# A minibinder against threonine–tRNA ligase

The binder covered a patch of animal threonine–tRNA ligase formed by a short helix and the loop after it, which carries tryptophan, leucine and proline side chains. The starting design, 90 residues long, met this surface mainly with its first two helices. All structures and outcomes here are model predictions, and none was tested in the laboratory.

Target sequence: MMRELLVLSSSGKWPFWLSPRQALVVPVTSANDEYATKVRDQLHGAGFMVSVDTDPGRTLNKKIRTGQLAQYNFILVVGDKESSSGTVNVRTRDNKVHGEHTVEHVIERFRAFASSKTLEAEQEY

Starting binder: MSLFEFFRKLAIKRAINSEDLFYVRKGIAVFMLIKELYEKNESISEEKLEKLLKEFLKFLESGDKEKTFKKYLKMAKKLFKSEDFEEIFQ

Modelled complex:
């Protein structure tokens, strides 16, 4: 059996249901700041610890890297396509991109992770 | 294994049955800030850090999380003297 404890500890991550940084919404450009804030508000209203990075001094790649270093369980990238579709592009720190999902789908998955107290939310998405 | 990883693993075990998840998550936010500040400040002794992290665990086990959170946060502020802790309590 592989050393599962070492794998979990090497991430330095908190399981989703305990995390004070469950998701970070990242706009692709400043034109997407309003939609990004709306998404943050929707997820926050659903009961999750979510922030948005609208800092005009950071590039998209810097916002994503900064969020990953800050140990956000999920990074939700939103551009013009996502704004027009009511979606987000779901990314995790484990180098997986889970693609485009509606905000409602994200809320459904987050509720499932929180209720099950999974240790593996990023892998289960 | 670093001191922070040791305490993180213990904290997960201690929190699994907690009902005060907003306080628990706030306490973990303080823990994460302590780690960030400690990594920037070489003058903080490991002994003082360990005492603070033990207080974090006491908070997680406590039936009075508001009182024990306040004690834990006060110790962190005294040791690191950072205004960043003020934003967590919002």
């Amino acid at each position: 059996m592989m050393r599962e404890l070492l794998v979990l500890s090497s991430s330095g991550k908190w399981p989703f249901w305990l995390s004070p940084r469950q998701a970070l919404v990242v706009p692709v450009t400043s034109a997407n700041d309003e939609y990004a804030t709306k998404v943050r508000d929707q997820l926050h209203g659903a009961g999750f610890m979510v922030s948005v990075d609208t800092d005009p001094g950071r590039t998209l790649n810097k916002k994503i890297r900064t969020g990953q270093l800050a140990q956000y369980n999920f990074i939700l990238v939103v551009g013009d396509k996502e704004s027009s579709s009511g979606t987000v592009n779901v990314r995790t720190r484990d180098n997986k991109v889970h693609g485009e999902h509606t905000v409602e789908h994200v809320i459904e998955r987050f509720r499932a992770f929180a209720s099950s107290k999974t240790l593996e939310a990023e892998q289960e998405y | 294994m670093s001191l922070f990883e040791f305490f993180r693993k213990l904290a997960i075990k201690r929190a699994i049955n907690s009902e005060d998840l907003f306080y628990v998550r706030k306490g973990i936010a303080v823990f994460m800030l302590i780690k960030e500040l400690y990594e920037k400040n070489e003058s903080i002794s490991e002994e003082k850090l360990e005492k603070l992290l033990k207080e974090f665990l006491k908070f997680l086990e406590s039936g009075d999380k508001e009182k024990t959170f306040k004690k834990y946060l006060k110790m962190a502020k005294k040791l690191f003297k950072s205004e960043d802790f003020e934003e967590i309590f919002q």

Mutations always refer to the binder, and each mutant was built on, and compared with, the best design so far.

## Mutant 1

Introducing Lys9His, Ala15Asp and Ala29Tyr decreased the predicted affinity. In helix 1, His9 lost lysine's faint touch on target Ser9, and Asp15 gave up alanine's packing against target Leu18, a hydrophobic neighbor probably ill suited to a charge. In helix 2, Tyr29 reached beyond target Pro20 to Arg21 and Met49, but the binder sat differently.

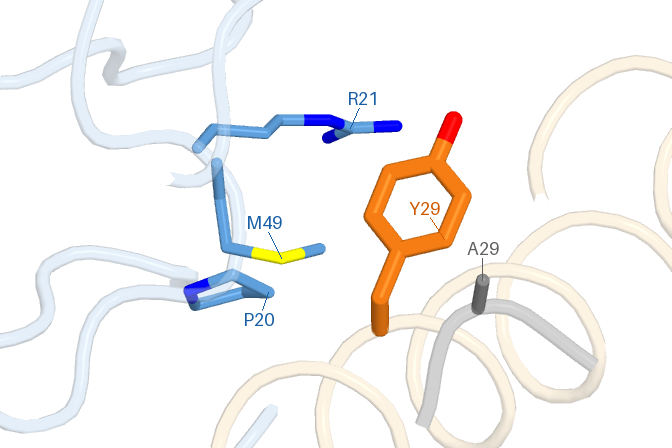
Ala29Tyr beside target Pro20, Arg21 and Met49, with the old side chain gray, the new one orange and target residues blue. Dashes in these pictures mark polar contacts in a single prediction; the text goes by what most predictions agree on, which may be fewer bonds.

## Mutant 2

Once Phe22Asn, Arg25Met and Ala29Gln were made in helix 2, the modelled grip was far looser, with no reliable placement on the target. Arg25 had hydrogen-bonded to the backbone of target Trp17 and lain against Leu18, Ser19, Pro20 and Met49. Methionine cannot donate that bond, making it a likelier culprit than the change at Phe22, which had no steady contact. Ala29 had touched target Pro20.

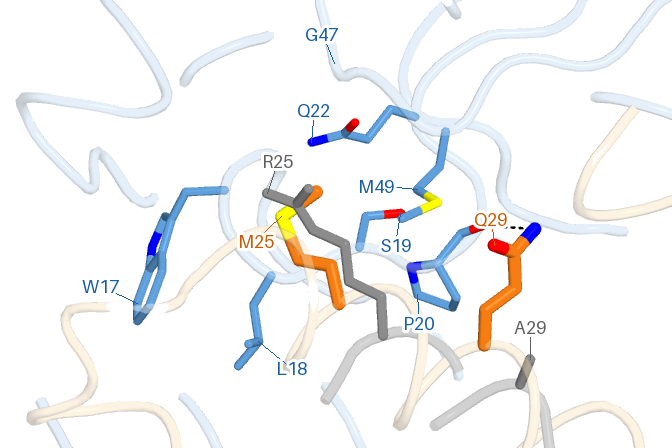
Arg25Met and Ala29Gln near target Trp17, Leu18, Pro20 and Met49.

## Mutant 3

Making Lys9Tyr, Ala29Tyr and Met32Phe sent predicted binding sharply down. Tyr9 found no lasting partner, while Tyr29 added target Met49. Phe32, in helix 2, kept methionine's contacts with target Trp14 and Pro20 but exchanged Arg21 for Ser10. The binder docked differently, perhaps because the rigid rings crowded Pro20.

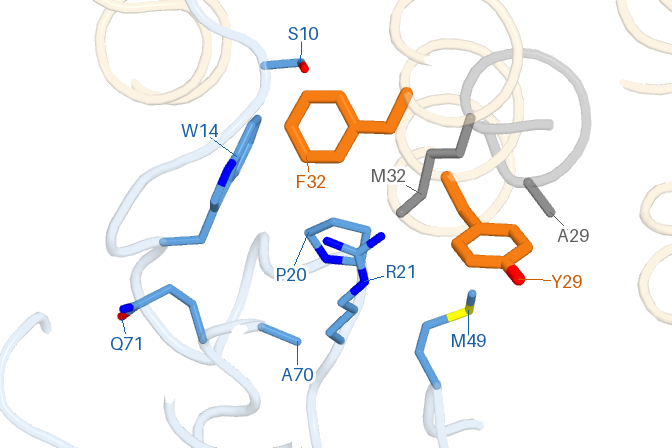
Met32Phe and Ala29Tyr near target Ser10, Trp14, Pro20, Arg21 and Met49.

## Mutant 4

With Arg8Ser, Lys9His, Ala11Met and Ile16Glu in helix 1, the binder was expected to bind much less tightly, and no trustworthy complex emerged. Arg8 had bonded to the backbone of target Leu8 and Lys13, a reach serine probably lacks. Ala11 and Ile16 had rested on target Trp14 and Trp17 respectively, where added bulk or charge may have been unwelcome.

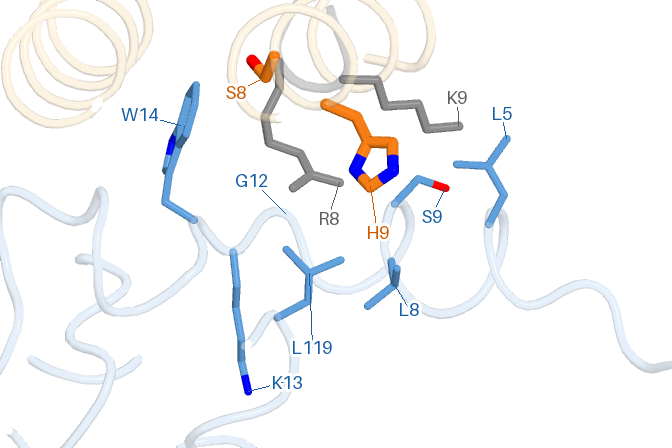
Arg8Ser and Lys9His, laid onto the earlier design's pose, near target Leu8, Ser9, Lys13 and Trp14.

## Mutant 5

The binder bearing Ala11Leu, Ile16Leu and Arg25Gln was predicted to stick less well. Leu11 lost alanine's contact with target Trp14. Leu16 left target Trp17 and the Lys117 backbone for Met1, Met2 and Leu5. The shorter Gln25 bonded to the target backbone at Ser19 instead of Trp17 and packed only against Met49, suggesting a weaker hold on the loop.

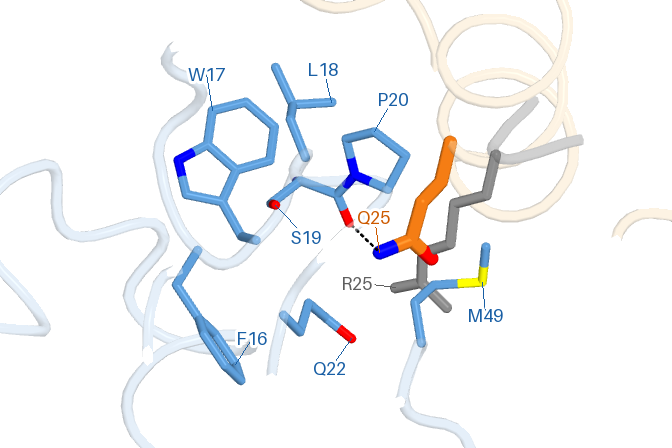
Arg25Gln beside target Trp17, Ser19 and Met49.

## Mutant 6

Arg8Gln, Lys9Leu and Asn17Lys together strengthened the predicted interaction. Gln8 replaced arginine's backbone bonds with hydrogen bonds to the backbone and side chain of target Ser9, while staying against Trp14. Leu9 gained a plausible hydrophobic match in target Leu6, and position 17 remained out of contact. Binder Arg25 also picked up packing with target Trp17 and a hydrogen bond to Gln22. These helix 1 mutations were carried forward.

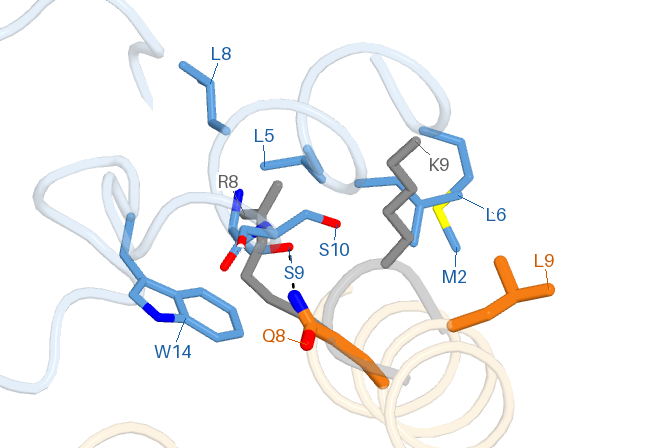
Arg8Gln and Lys9Leu near target Leu6, Leu8, Ser9 and Trp14.

## Mutant 7

Introducing Leu10Gln, Ile16Met and Phe22Glu increased the predicted affinity. Ile16 had by now been touching target Leu5 and the Lys117 backbone. Met16 spanned target Met1, Leu5 and Trp17, as a long, flexible hydrophobic chain can. Position 10 stayed out of contact, and Glu22 dropped phenylalanine's contact with target Gly47. The binder shifted, moving Gln8's hydrogen bonding from target Ser9 to the Lys13 backbone. All three mutations were kept.

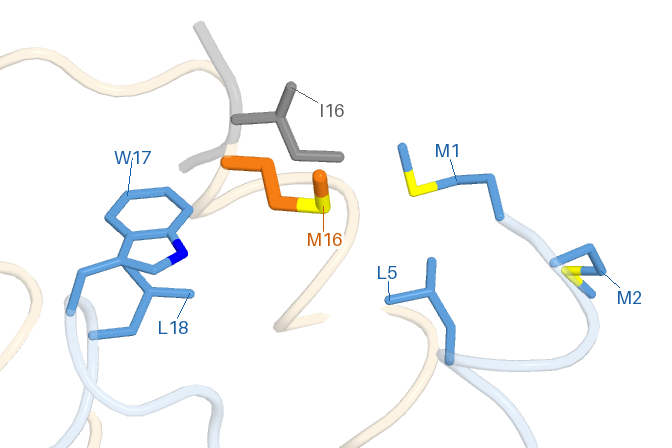
Ile16Met beside target Met1, Leu5 and Trp17.

## Mutant 8

Once Ser18Ile, Val24Pro, Ile28Val and Glu47Lys were made, the modelled grip tightened. Ile18, in the loop after helix 1, gained a backbone hydrogen bond to target Lys117. In helix 2, the smaller Val28 preserved packing against target Trp14, Leu18 and Pro20, and Pro24 only grazed Leu18, as valine had. Position 47, in helix 3, stayed off the target. Binder Ile12 gained target Leu5 and Trp17, though some other helix 1 contacts lapsed. All four were retained, their separate contributions unknown.

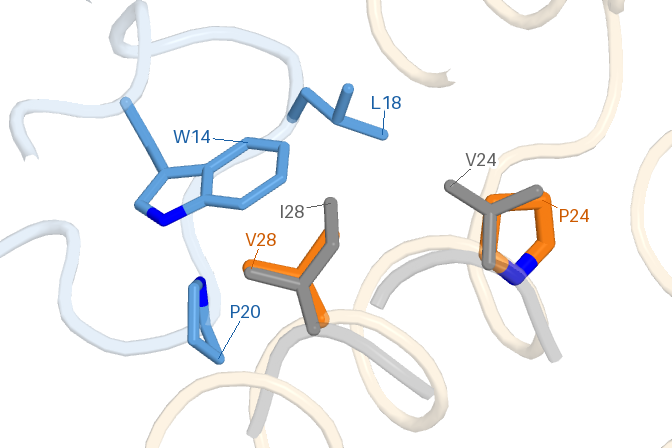
Ile28Val and Val24Pro near target Trp14, Leu18 and Pro20.

## Mutant 9

Making Met16Gly, Pro24Val, Val28Thr and Ala29Lys brought predicted binding down steeply. Gly16 kept a backbone bond to target Lys117 but lost methionine's packing on Met1, Trp17 and Leu119, and glycine also tends to destabilize helices. Val24 leaned on target Leu18, Thr28 added a bond to that residue's backbone, and Lys29 still touched Pro20. The gains apparently could not offset the lost hydrophobic cover.

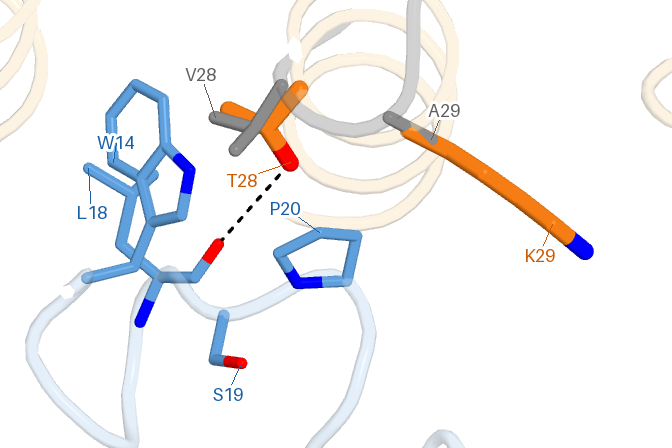
Val28Thr and Ala29Lys near target Trp14, Leu18 and Pro20.

## Mutant 10

With Leu9Tyr, Pro24Lys and Phe56Leu, the binder was expected to bind less tightly. Tyr9 packed on target Leu5 and Leu6 but lacked the backbone bond Leu9 had made to target Ser9. Lys24 lost a marginal contact with target Leu18, as did Leu56, in helix 3, with Trp14. These modest differences did not clearly explain the decline.

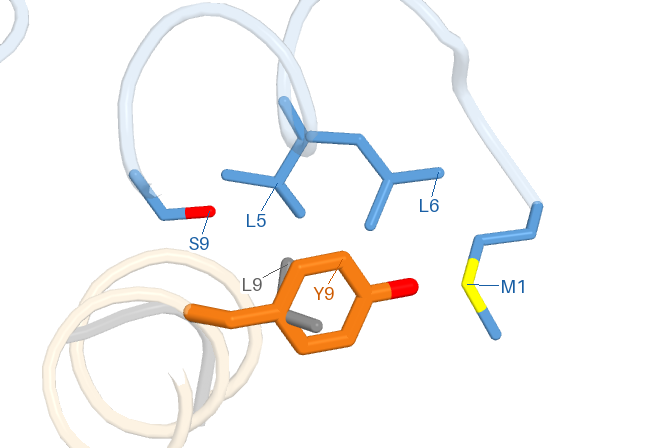
Leu9Tyr beside target Leu5, Leu6 and Ser9.

## Mutant 11

The binder bearing Leu9Lys, Val28Thr and Ser82Asn was predicted to stick less well. Lys9 lost leucine's hold on target Leu5 and Ser9, and other helix 1 contacts faded too. Thr28 kept valine's packing and again bonded to the target Leu18 backbone, though its hydroxyl may be costly among hydrophobic neighbors. Loop position 82 touched the target in neither form.

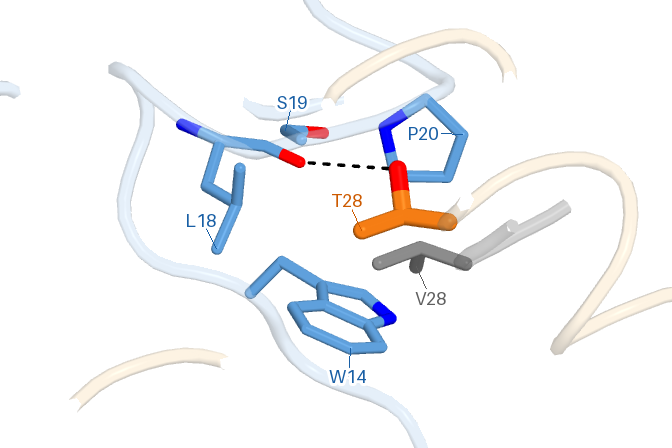
Val28Thr among target Trp14, Leu18 and Pro20.

## Mutant 12

Glu5His, Gln8Leu, Val28Trp and Ala29Phe greatly weakened the predicted interaction. In helix 1, His5 merely brushed target Ser10, where glutamate had packed on Ser9 and Ser10. Leu8 stayed against target Trp14 but could not supply glutamine's bond to the Lys13 backbone. Trp28 added a bond to the target Leu18 backbone and Phe29 reached Arg21, yet their bulk may have displaced the binder, whose Leu9 and Ala11 lost contacts.

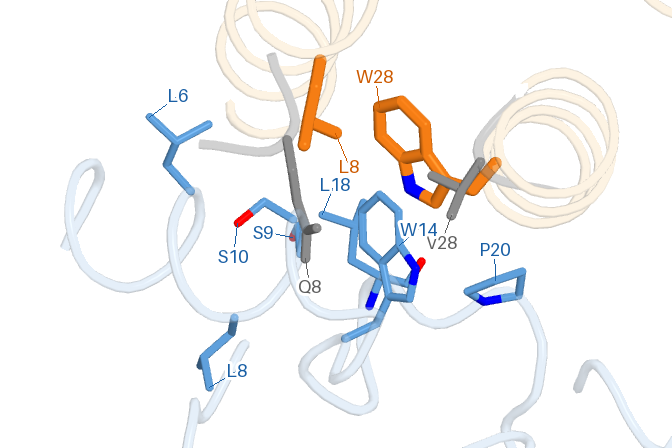
Gln8Leu and Val28Trp near target Ser9, Trp14, Leu18 and Pro20.

## Mutant 13

Introducing Gln8Ile, Leu9Glu and Arg25His greatly decreased the predicted affinity, leaving the binder's position uncertain. Ile8 had no polar group for the target Lys13 backbone, Glu9 put a charge where leucine had met target Leu5, and His25 was probably too short to copy arginine's bond to target Trp17.

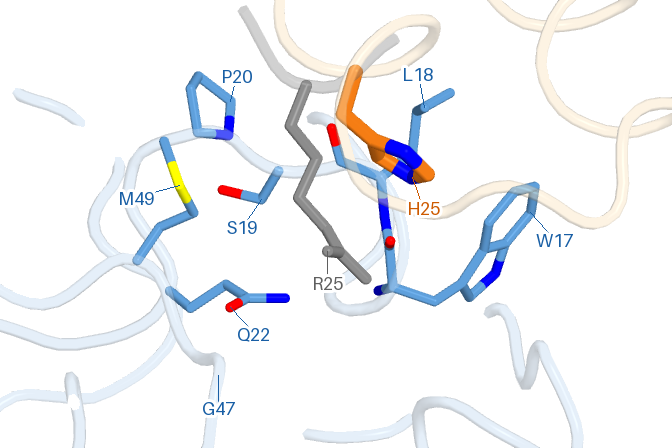
Arg25His, laid onto the earlier design's pose, near target Trp17, Leu18, Ser19 and Met49.

## Mutant 14

Once Val28Phe, Phe31Val and Phe56Trp were made, the modelled grip loosened greatly. Phe28 kept target Trp14 and Leu18 but lost Pro20. Val31, in helix 2, no longer reached target Trp14, and Trp56 lost the slight contact there. The binder shifted, with helix 1 gaining target Met2 and losing contacts at Ser9 and Ser10. Moving the ring from position 31 to 28 seemed to spoil the fit around the tryptophan.

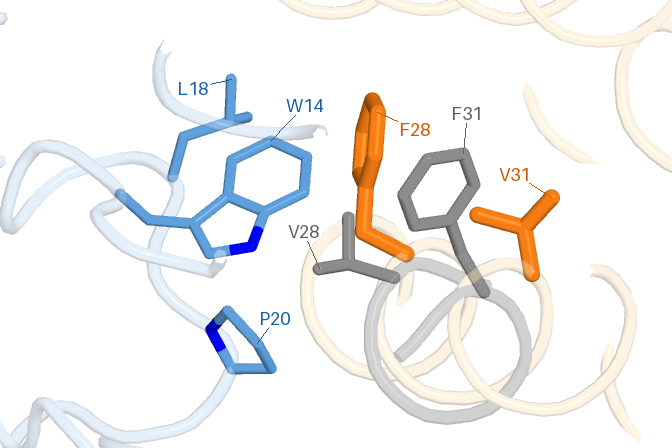
Val28Phe and Phe31Val near target Trp14, Leu18 and Pro20.

## Mutant 15

Making Ile12Tyr, Ala15Asn, Ile18Phe and Arg25Ile sent predicted binding far down, with no dependable docking. Ile12 had nestled among target Leu5, Trp14, Pro15 and Trp17, and Ala15 against Trp17 and Leu18, so larger residues may not have fitted. Ile18 had touched the target only through a backbone bond, and Ile25 lacked arginine's hydrogen-bonding tip.

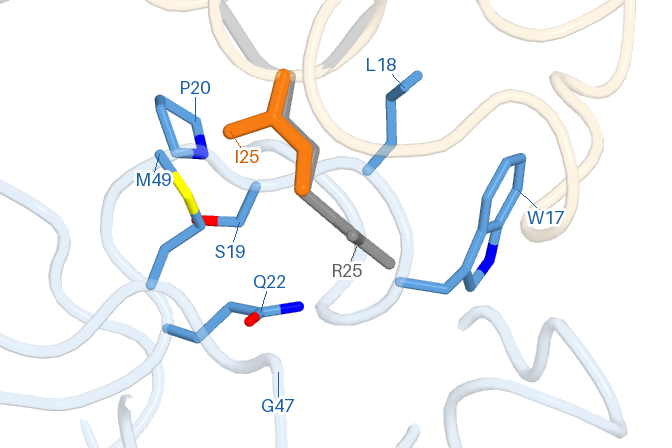
Arg25Ile, laid onto the earlier design's pose, near target Trp17, Leu18, Ser19 and Met49.

## Mutant 16

With Ile12Val, Met16Glu and Arg25Val, the binder was expected to bind far less tightly. It shifted, and Val12 touched only target Leu6, leaving both tryptophans. Glu16 lost all of methionine's contacts, consistent with a charge disfavoring that hydrophobic patch. Val25 packed on target Leu5, Trp17 and Leu18 without arginine's hydrogen bond.

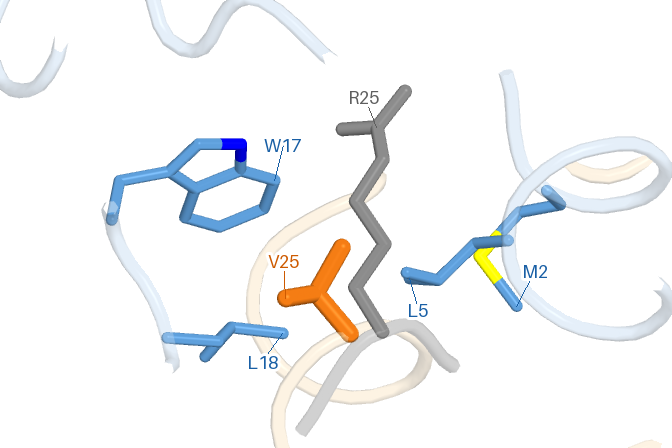
Arg25Val, with the old binder laid onto the new pose, near target Met2, Leu5, Trp17 and Leu18.

## What this target wants from a binder

The best design overall was mutant 8, which included the mutations of mutants 6 and 7. It was predicted to bind far better than the start, with a confidently modelled interface.

Final binder: MSLFEFFQLQAIKRAMKIEDLEYPRKGVAVFMLIKELYEKNESISEKKLEKLLKEFLKFLESGDKEKTFKKYLKMAKKLFKSEDFEEIFQ

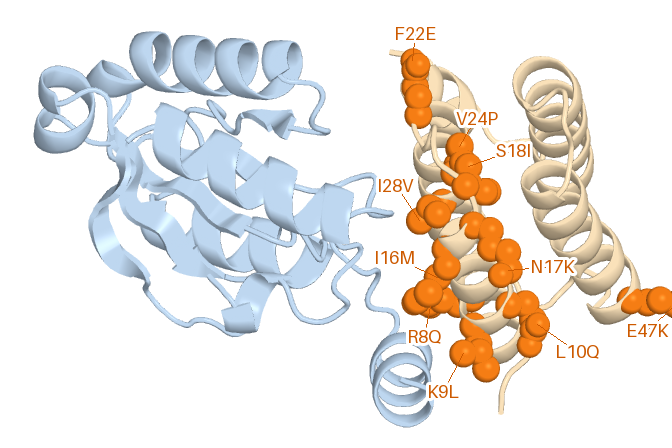
The final complex, with the target pale blue, the binder pale orange and side chains that differ from the start as orange spheres.

The predictions favored hydrophobic cover for target Trp14, Trp17, Leu18 and Pro20. On binder helix 1, that meant small Ala11 and Ala15, a branched Ile12 and a long Met16, with Leu9 against target Leu5. On helix 2, it meant compact Val28 and Ala29, aromatic Phe31 and flexible Met32. They also favored polar side chains that could reach the target's backbone: Gln8 for Lys13 and Arg25 for Trp17. The backbone of binder residues 15, 16 and 18 bonded to target Lys117.

Because mutations always came in groups, preferences at single positions remain inferences. The predictions argued against replacing Arg25, putting rings at binder position 28 or 29, placing acidic residues at 9, 15 or 16, and giving up the hydrogen-bonding side chain at 8.